# Mutating a nanobody against a DUF3958 family protein

The surface covered by the nanobody was helical and drew on both ends of its target, a DUF3958 family protein from Bacilli. Aromatic and aliphatic side chains lay there among glutamates, lysines and arginines.

Target sequence, possibly one domain of the protein: MDKWEMLQARERDLLEREEKTHKELRKSTKIKEQYQEHFHEAKQFLEGCSYLFHTNNKAYLYESAMDEFSHESRKVITQLENSEETINKQYRKNQQDLEDIFYKKRKVILDEKENKNEH

Starting nanobody (VHH): QVQLQESGGGLVQPGGSLRLSCAASGFFIRFVIMSWVRQAPGEGREWVSYIFAFVGETYYADSVKGRFTIARDNVKNTLYLLMDSLKSDDTAVYYCARLDRSGRDTTDPDKYDVWGQGTQVTVSS

This is the structural model for those sequences.
Amino acid sequence: MDKWEMLQARERDLLEREEKTHKELRKSTKIKEQYQEHFHEAKQFLEGCSYLFHTNNKAYLYESAMDEFSHESRKVITQLENSEETINKQYRKNQQDLEDIFYKKRKVILDEKENKNEH
Amino acid sequence: QVQLQESGGGLVQPGGSLRLSCAASGFFIRFVIMSWVRQAPGEGREWVSYIFAFVGETYYADSVKGRFTIARDNVKNTLYLLMDSLKSDDTAVYYCARLDRSGRDTTDPDKYDVWGQGTQVTVSS
């Protein structure tokens, strides 16, 4: 396999990876946003319940549940942010590799033009 | 779906100017070589200009050097041809084209795999 064919094969692989990684990044961001919205709505519900029962001698149970919910939901969002960042790093690495391939292909093209002009 | 669409052609007087645009969809122009190619009535296709869109390096046919400027906007995914000092010899349909990813002959119209519909440029007095 000559140099040009190797560059072509690598380019094709990187273009497929770019499409896949870009789609995964969009899915990851969408999932994170859906959980953020869900947790916001659930927190509003719990706050409403706490308000309705604040004169109850068990108000501390609602406060404890709200604290636990906030803690666990933050842990989930942090995990989703970490996953999103991992995918984003893969996407950026793939973009850098595509840039390197394009520079190499450009060099082959320009070198051929120089040789052709010398004939 | 890979597509190119030109716009901005028209009728101008000799010495006039026009700006052609070419919107690309289905691929990123920044990783390919893009060209303008023109075809006058009854003539073959003539390469006008090409660009390495990532780095912005530009190349021109001798017939248009100093009068035409190829440019691109990688964010808008759009190619441009700024035409100044137009002559009657510039009358043609202007096409935006993408070099085949396997192709290396940047000035051979037969090596371009994606073409727009063309936009007519007429220079007459």

Every structure described here was computed, and every gain, loss or lack of change was an estimate rather than a measurement. Residues are numbered sequentially along each chain, without an antibody scheme.

In the starting model, the binder's CDR1 loop met target residues Gln95 to Glu99, CDR2 continued along the helix to Leu110, and CDR3 reached both the N-terminal and C-terminal stretches. Each step made one mutation in the running best, initially the starting nanobody.

## 1. Alanine in place of Glu57

Binder Glu57, in CDR2, formed a salt bridge with target Arg106. Alanine was predicted to leave binding about the same, and the running best stood.

Ala57 still rested against Arg106. Elsewhere the binder gained contacts with target Leu15, Glu18 and Lys105 and lost others with Tyr103 and Leu110. The salt bridge appeared dispensable, or was offset by this repacking.

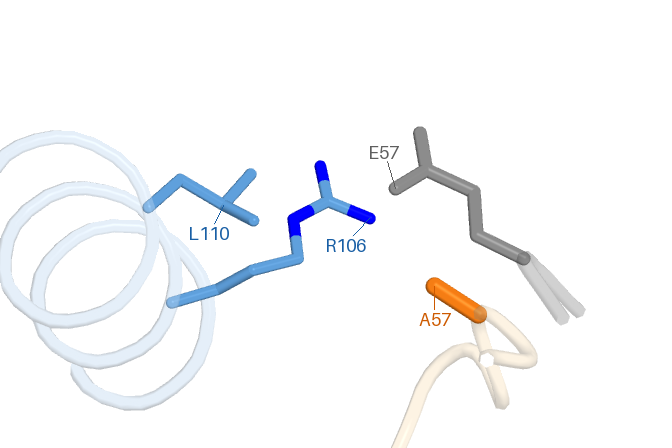
Alanine in place of Glu57, with the old side chain gray, the new one orange, and target Arg106 and Leu110 blue. Dashes in these pictures mark polar contacts in a single prediction; the text counts only contacts that most of the models share.

## 2. Proline in place of Arg101

In CDR3, Arg101 made backbone hydrogen bonds to target Gln8 and Lys105, paired with the charge of Glu11 and lay against Leu15. Proline was predicted to impair binding and was dropped.

The variant could not be placed reliably. Proline lacks both a positive charge and a backbone NH, so it probably could not support this polar network.

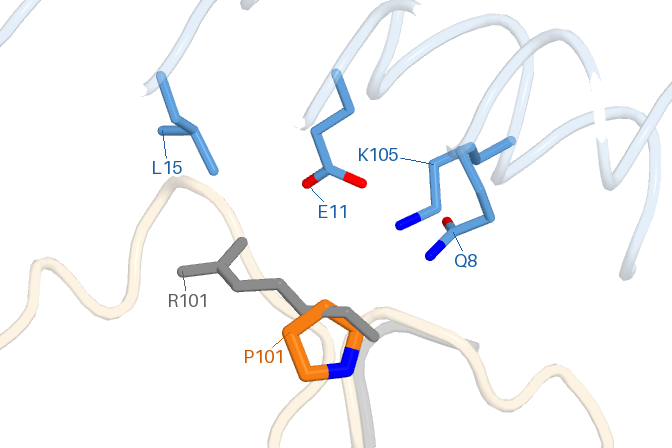
Proline in place of Arg101, with target Gln8, Glu11, Leu15 and Lys105.

## 3. Valine in place of Arg104

Arg104 of CDR3 lay against target Trp4 and Glu112, forming a salt bridge with the latter. With valine, predicted binding fell, so arginine stayed.

The new contacts were uncertain. A short, neutral side chain would give up the charge pair and might struggle to reach the tryptophan ring.

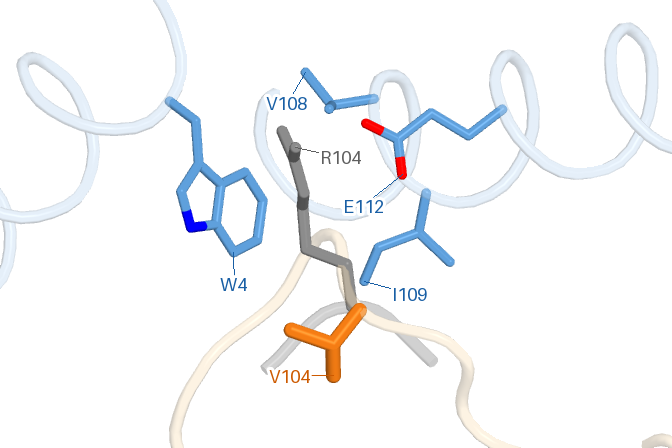
Valine in place of Arg104, overlaid on the earlier pose, with target Trp4, Val108, Ile109 and Glu112.

## 4. Threonine in place of Glu57

This step returned to binder Glu57 and its salt bridge with target Arg106. The mutation was predicted to impair binding and was not kept.

No dependable model of the complex emerged. Since alanine had been tolerated, lost charge alone was an unlikely cause; threonine's branching near the backbone may have fitted poorly.

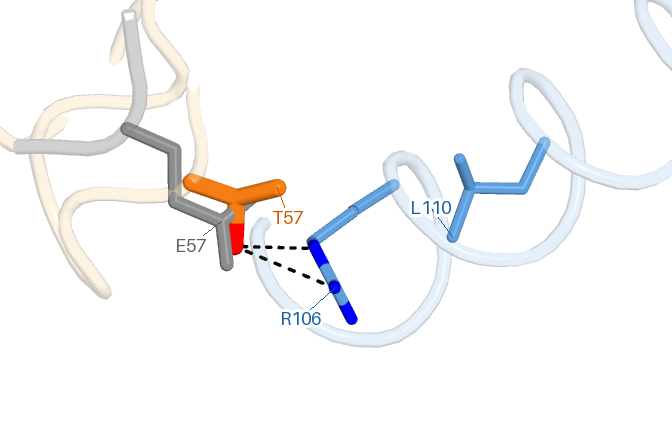
Threonine in place of Glu57, beside target Arg106 and Leu110.

## 5. Aspartate in place of Thr106

Binder Thr106, in CDR3, touched target Lys113 and hydrogen-bonded to it. Aspartate impaired binding in the prediction, leaving the running best unchanged.

The variant's position was unresolved. Although an acid might seem a natural partner for lysine, it may have cost more to strip of water while sacrificing the packing of threonine's methyl group.

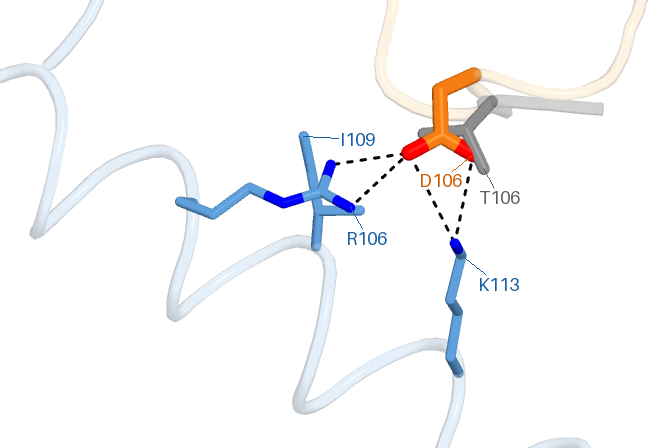
Aspartate in place of Thr106, with target Arg106, Ile109 and Lys113.

## 6. Histidine in place of Phe54

The ring of Phe54 in CDR2 sat against target Glu99, Phe102 and Tyr103. Histidine was predicted to improve binding, and this variant became the running best.

His54 kept those neighbors and added a hydrogen bond with Tyr103. Binder Val55 gained packing against target Arg106, as did binder Arg101 against target Glu11. A more polar ring plausibly suited a site that was partly aromatic and partly charged.

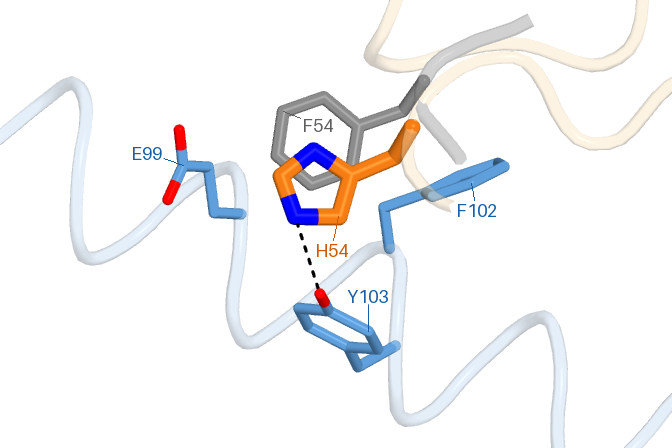
Histidine in place of Phe54, with target Glu99, Phe102 and Tyr103.

## 7. Serine in place of Gly103

Binder Gly103, in CDR3, only grazed target Trp4 and Ile109. Predicted binding improved with serine, which joined His54 in the running best.

Ser103 merely brushed Trp4, so the contacts did not explain the gain. Serine may have steadied the loop by limiting backbone freedom.

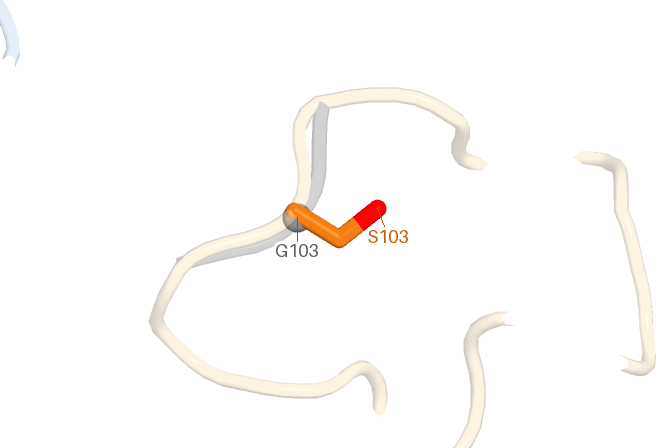
Serine in place of Gly103, with no target residue near enough to be drawn.

## 8. Tryptophan in place of Glu57

Binder Glu57 still paired with target Arg106. Tryptophan was predicted to impair binding severely and was discarded.

The model gave no trustworthy arrangement. Taken with alanine and threonine, the result suggested that shape mattered more than charge here, with little room for a large ring.

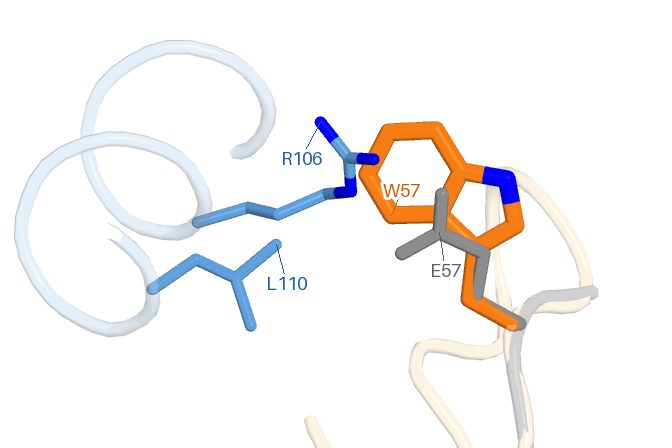
Tryptophan in place of Glu57, overlaid on the earlier pose, with target Arg106 and Leu110.

## 9. Tyrosine in place of Arg101

Binder Arg101 continued to link target Gln8, Glu11 and Leu15 with Lys105. A large predicted loss of binding followed the mutation, and arginine was retained.

The new contacts could not be assigned with confidence. Tyrosine, unlike proline, keeps an ordinary backbone, which pointed to arginine's charge and flexible reach as the likely missing features.

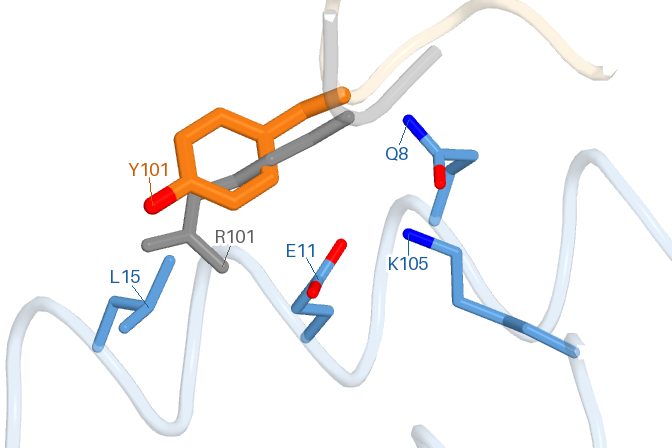
Tyrosine in place of Arg101, among target Gln8, Glu11, Leu15 and Lys105.

## 10. Lysine in place of Arg30

In the running best, Arg30 of CDR1 had a hydrogen bond to target Gln95 and a salt bridge with Glu99. Lysine made little difference to predicted binding and was not adopted.

Lys30 kept the salt bridge but lost the hydrogen bond, suggesting that either long, positive side chain could serve.

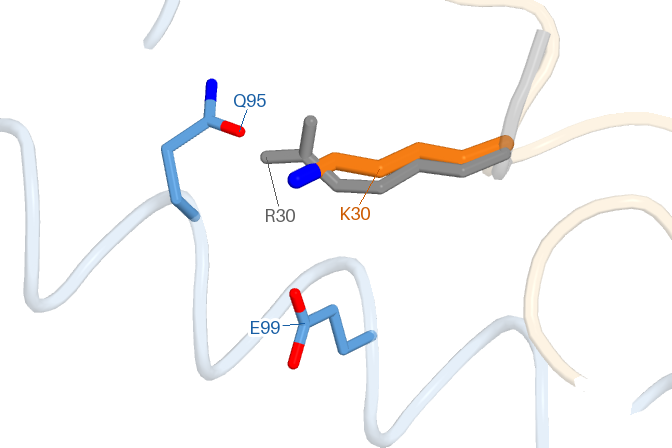
Lysine in place of Arg30, with target Gln95 and Glu99.

## 11. Glutamine in place of Tyr59

Tyr59 of CDR2 made only glancing contact with target Leu110. Glutamine was predicted to impair binding greatly, so tyrosine remained.

The variant had no reliable placement, and so faint a contact did not account for the loss. The ring may have supported the binder's own structure near CDR2.

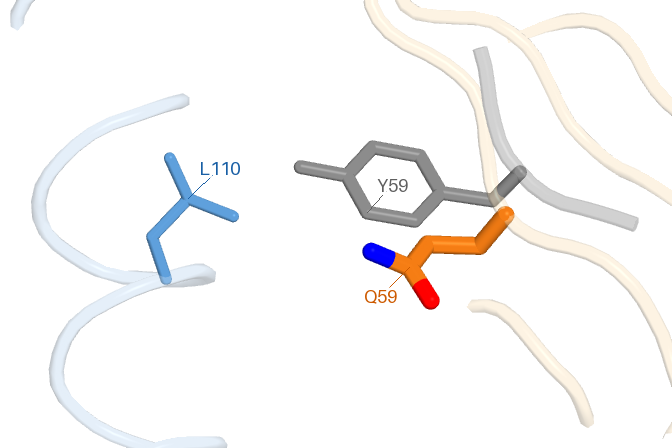
Glutamine in place of Tyr59, near target Leu110.

## 12. Lysine in place of Val32

Val32, in CDR1, lay just within reach of target Phe102. Binding was predicted to weaken with lysine, and the mutation was set aside.

Lys32 likewise hardly met Phe102. Binder Phe31 shifted from target Gln95 to Phe102, binder Ile33 lost Phe102, and binder Tyr59 gained target Leu110. Binder Arg101 also came close to target Arg12, and repulsion between them may have contributed.

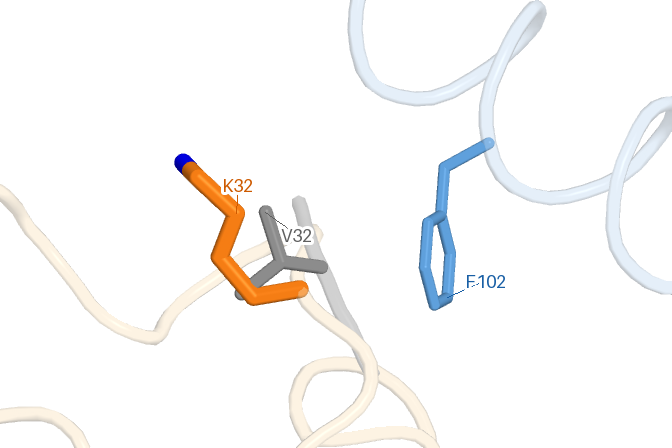
Lysine in place of Val32, near target Phe102.

## 13. Proline in place of Val55

Val55 of CDR2 rested on target Arg106. Proline was predicted to improve binding and was carried forward with His54 and Ser103.

Pro55 touched both target Tyr103 and Arg106. Binder Phe31 exchanged target Gln95 and Glu99 for Leu15, Glu18 and Phe102, while binder Ile33 lost Phe102. The compact proline ring may have held the loop in a shape that matched the helix.

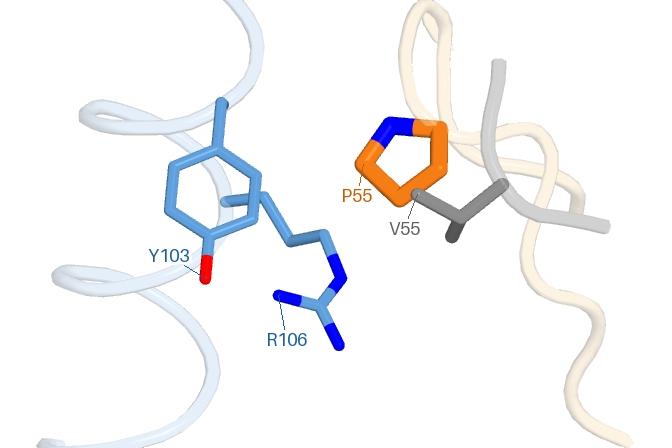
Proline in place of Val55, with target Tyr103 and Arg106.

## 14. Proline in place of His54

Binder His54 now lay against target Glu99 and Phe102, with a hydrogen bond between its backbone and that of Tyr103. Proline sharply impaired predicted binding, and the running best stood.

No convincing pose was found. Proline removed the aromatic ring and the backbone NH, and consecutive prolines may have distorted the loop.

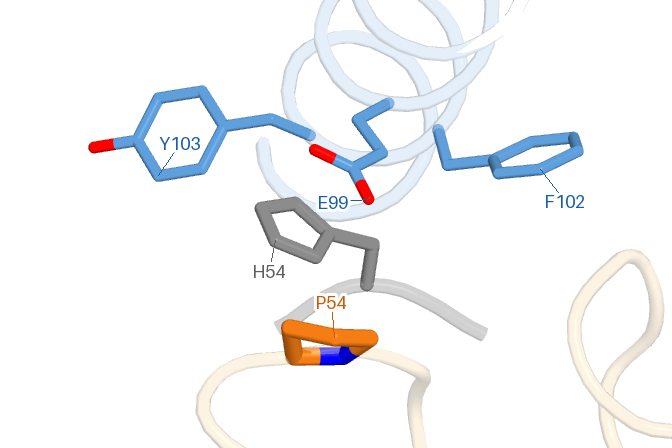
Proline in place of His54, overlaid on the earlier pose, with target Glu99, Phe102 and Tyr103.

## 15. Tryptophan in place of Pro55

Binder Pro55 contacted target Tyr103 and Arg106. The mutation was predicted to impair binding, so proline stayed.

Trp55 kept both contacts and reached target Phe102, which also gained binder Ile33 and Phe52 but lost Ala53. Binder Phe31 left target Leu15 and Glu18 for Glu99. The added bulk apparently did not make up for the fit that proline allowed.

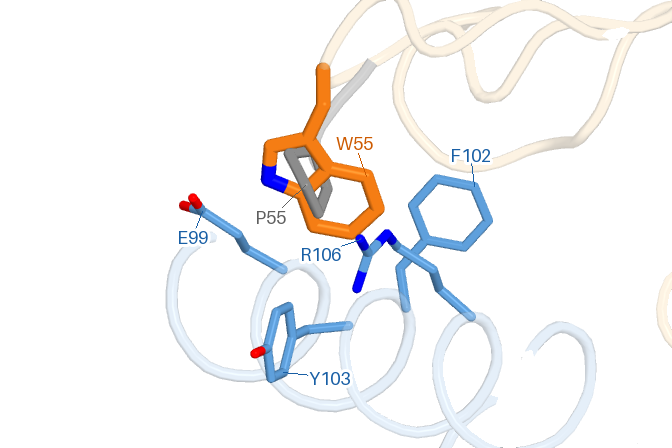
Tryptophan in place of Pro55, with target Glu99, Phe102, Tyr103 and Arg106.

## 16. Tyrosine in place of His54

This step revisited binder His54, with its packing against target Glu99 and Phe102 and backbone bond to Tyr103. Predicted binding was essentially unchanged, and histidine was kept.

Tyr54 preserved the packing without the hydrogen bond. An aromatic ring bearing a polar group therefore seemed more important than that particular bond.

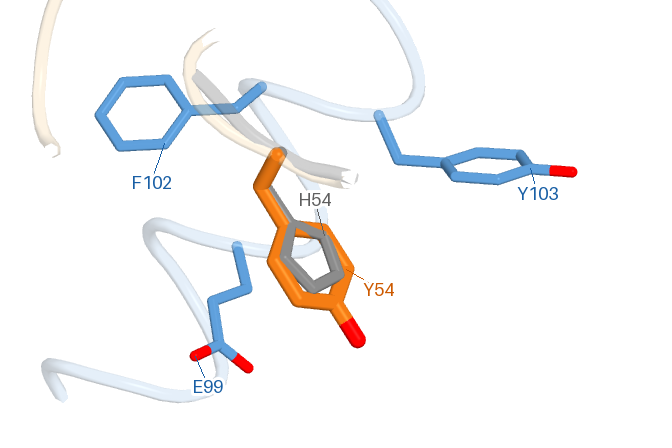
Tyrosine in place of His54, beside target Glu99, Phe102 and Tyr103.

## 17. Aspartate in place of Phe52

Phe52 of CDR2 covered target Arg106, Ile109 and Leu110. Aspartate was predicted to impair binding by a wide margin and was rejected.

Asp52 formed a salt bridge with Arg106, which also gained a hydrogen bond with binder Tyr59, but it no longer reached Ile109 or Leu110. Binder His54 lost its backbone bond to target Tyr103, and binder Thr106 its packing against target Lys113. The new polar contacts probably could not repay the lost hydrophobic cover.

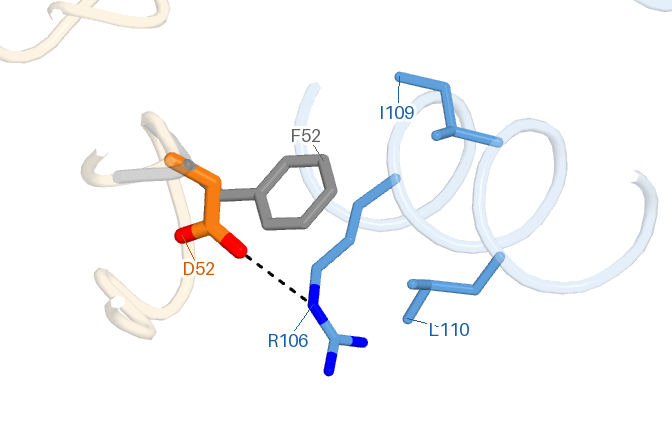
Aspartate in place of Phe52, with target Arg106, Ile109 and Leu110.

## 18. Glutamate in place of Ala53

Ala53, in CDR2, touched target Phe102. Glutamate was predicted to have a roughly neutral effect on binding and was not carried forward.

Glu53 kept that contact but approached the like charge of target Glu11. Binder Arg101 lost its backbone bond to target Lys105, and binder Thr106 its packing against target Lys113. The contacts did not explain why this was tolerated.

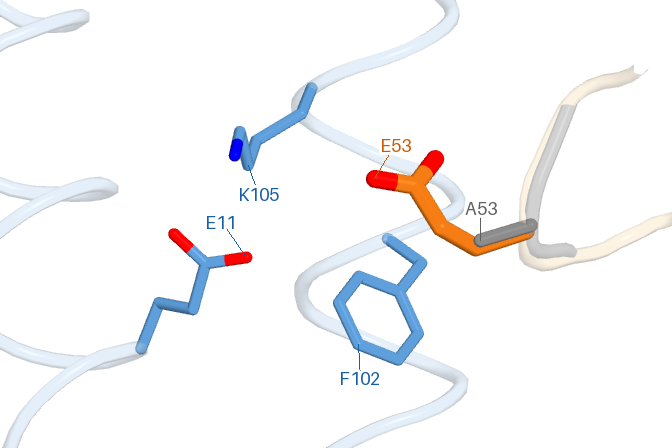
Glutamate in place of Ala53, with target Glu11, Phe102 and Lys105.

## The final design

The overall best was the variant from step 13, with histidine in place of Phe54, proline in place of Val55 and serine in place of Gly103. It was predicted to bind far better than the start, and its interface was modelled with moderate confidence.

Final nanobody: QVQLQESGGGLVQPGGSLRLSCAASGFFIRFVIMSWVRQAPGEGREWVSYIFAHPGETYYADSVKGRFTIARDNVKNTLYLLMDSLKSDDTAVYYCARLDRSSRDTTDPDKYDVWGQGTQVTVSS

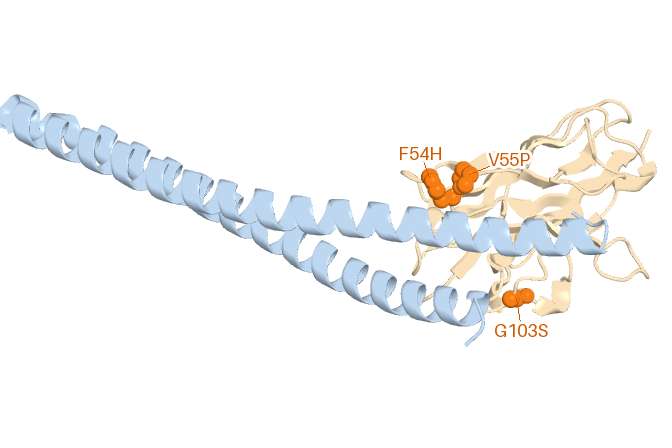
The whole final complex, with the target pale blue, the binder pale orange and the side chains that differ from the start as orange spheres.

## What this target wants from a binder

The predictions favored a CDR2 that fitted closely along the target helix from Glu99 to Leu110. On the binder, that meant a hydrophobic ring at position 52, a polar aromatic such as histidine or tyrosine at 54, and a compact proline at 55. Tyrosine was strongly preferred to glutamine at 59, where it ended against target Leu110 and His119.

In CDR3, they favored arginines at 101 and 104, each combining packing with a salt bridge, to target Glu11 and Glu112 respectively. Serine was preferred to glycine at binder position 103, and threonine to aspartate at 106. In CDR1, Phe31 covered target Leu15, Glu18, Leu98 and Phe102, though it was never itself varied. The binder had some latitude elsewhere, accepting lysine at 30, glutamate at 53 and alanine at 57.

The predictions disfavored new charges at binder positions 32, 52 and 106, even with an opposite charge nearby, and the neutral replacements tried for either CDR3 arginine. They also went against tryptophan at 55 or 57, threonine at 57, and proline at 54 or 101, both positions involved in backbone hydrogen bonds with the target.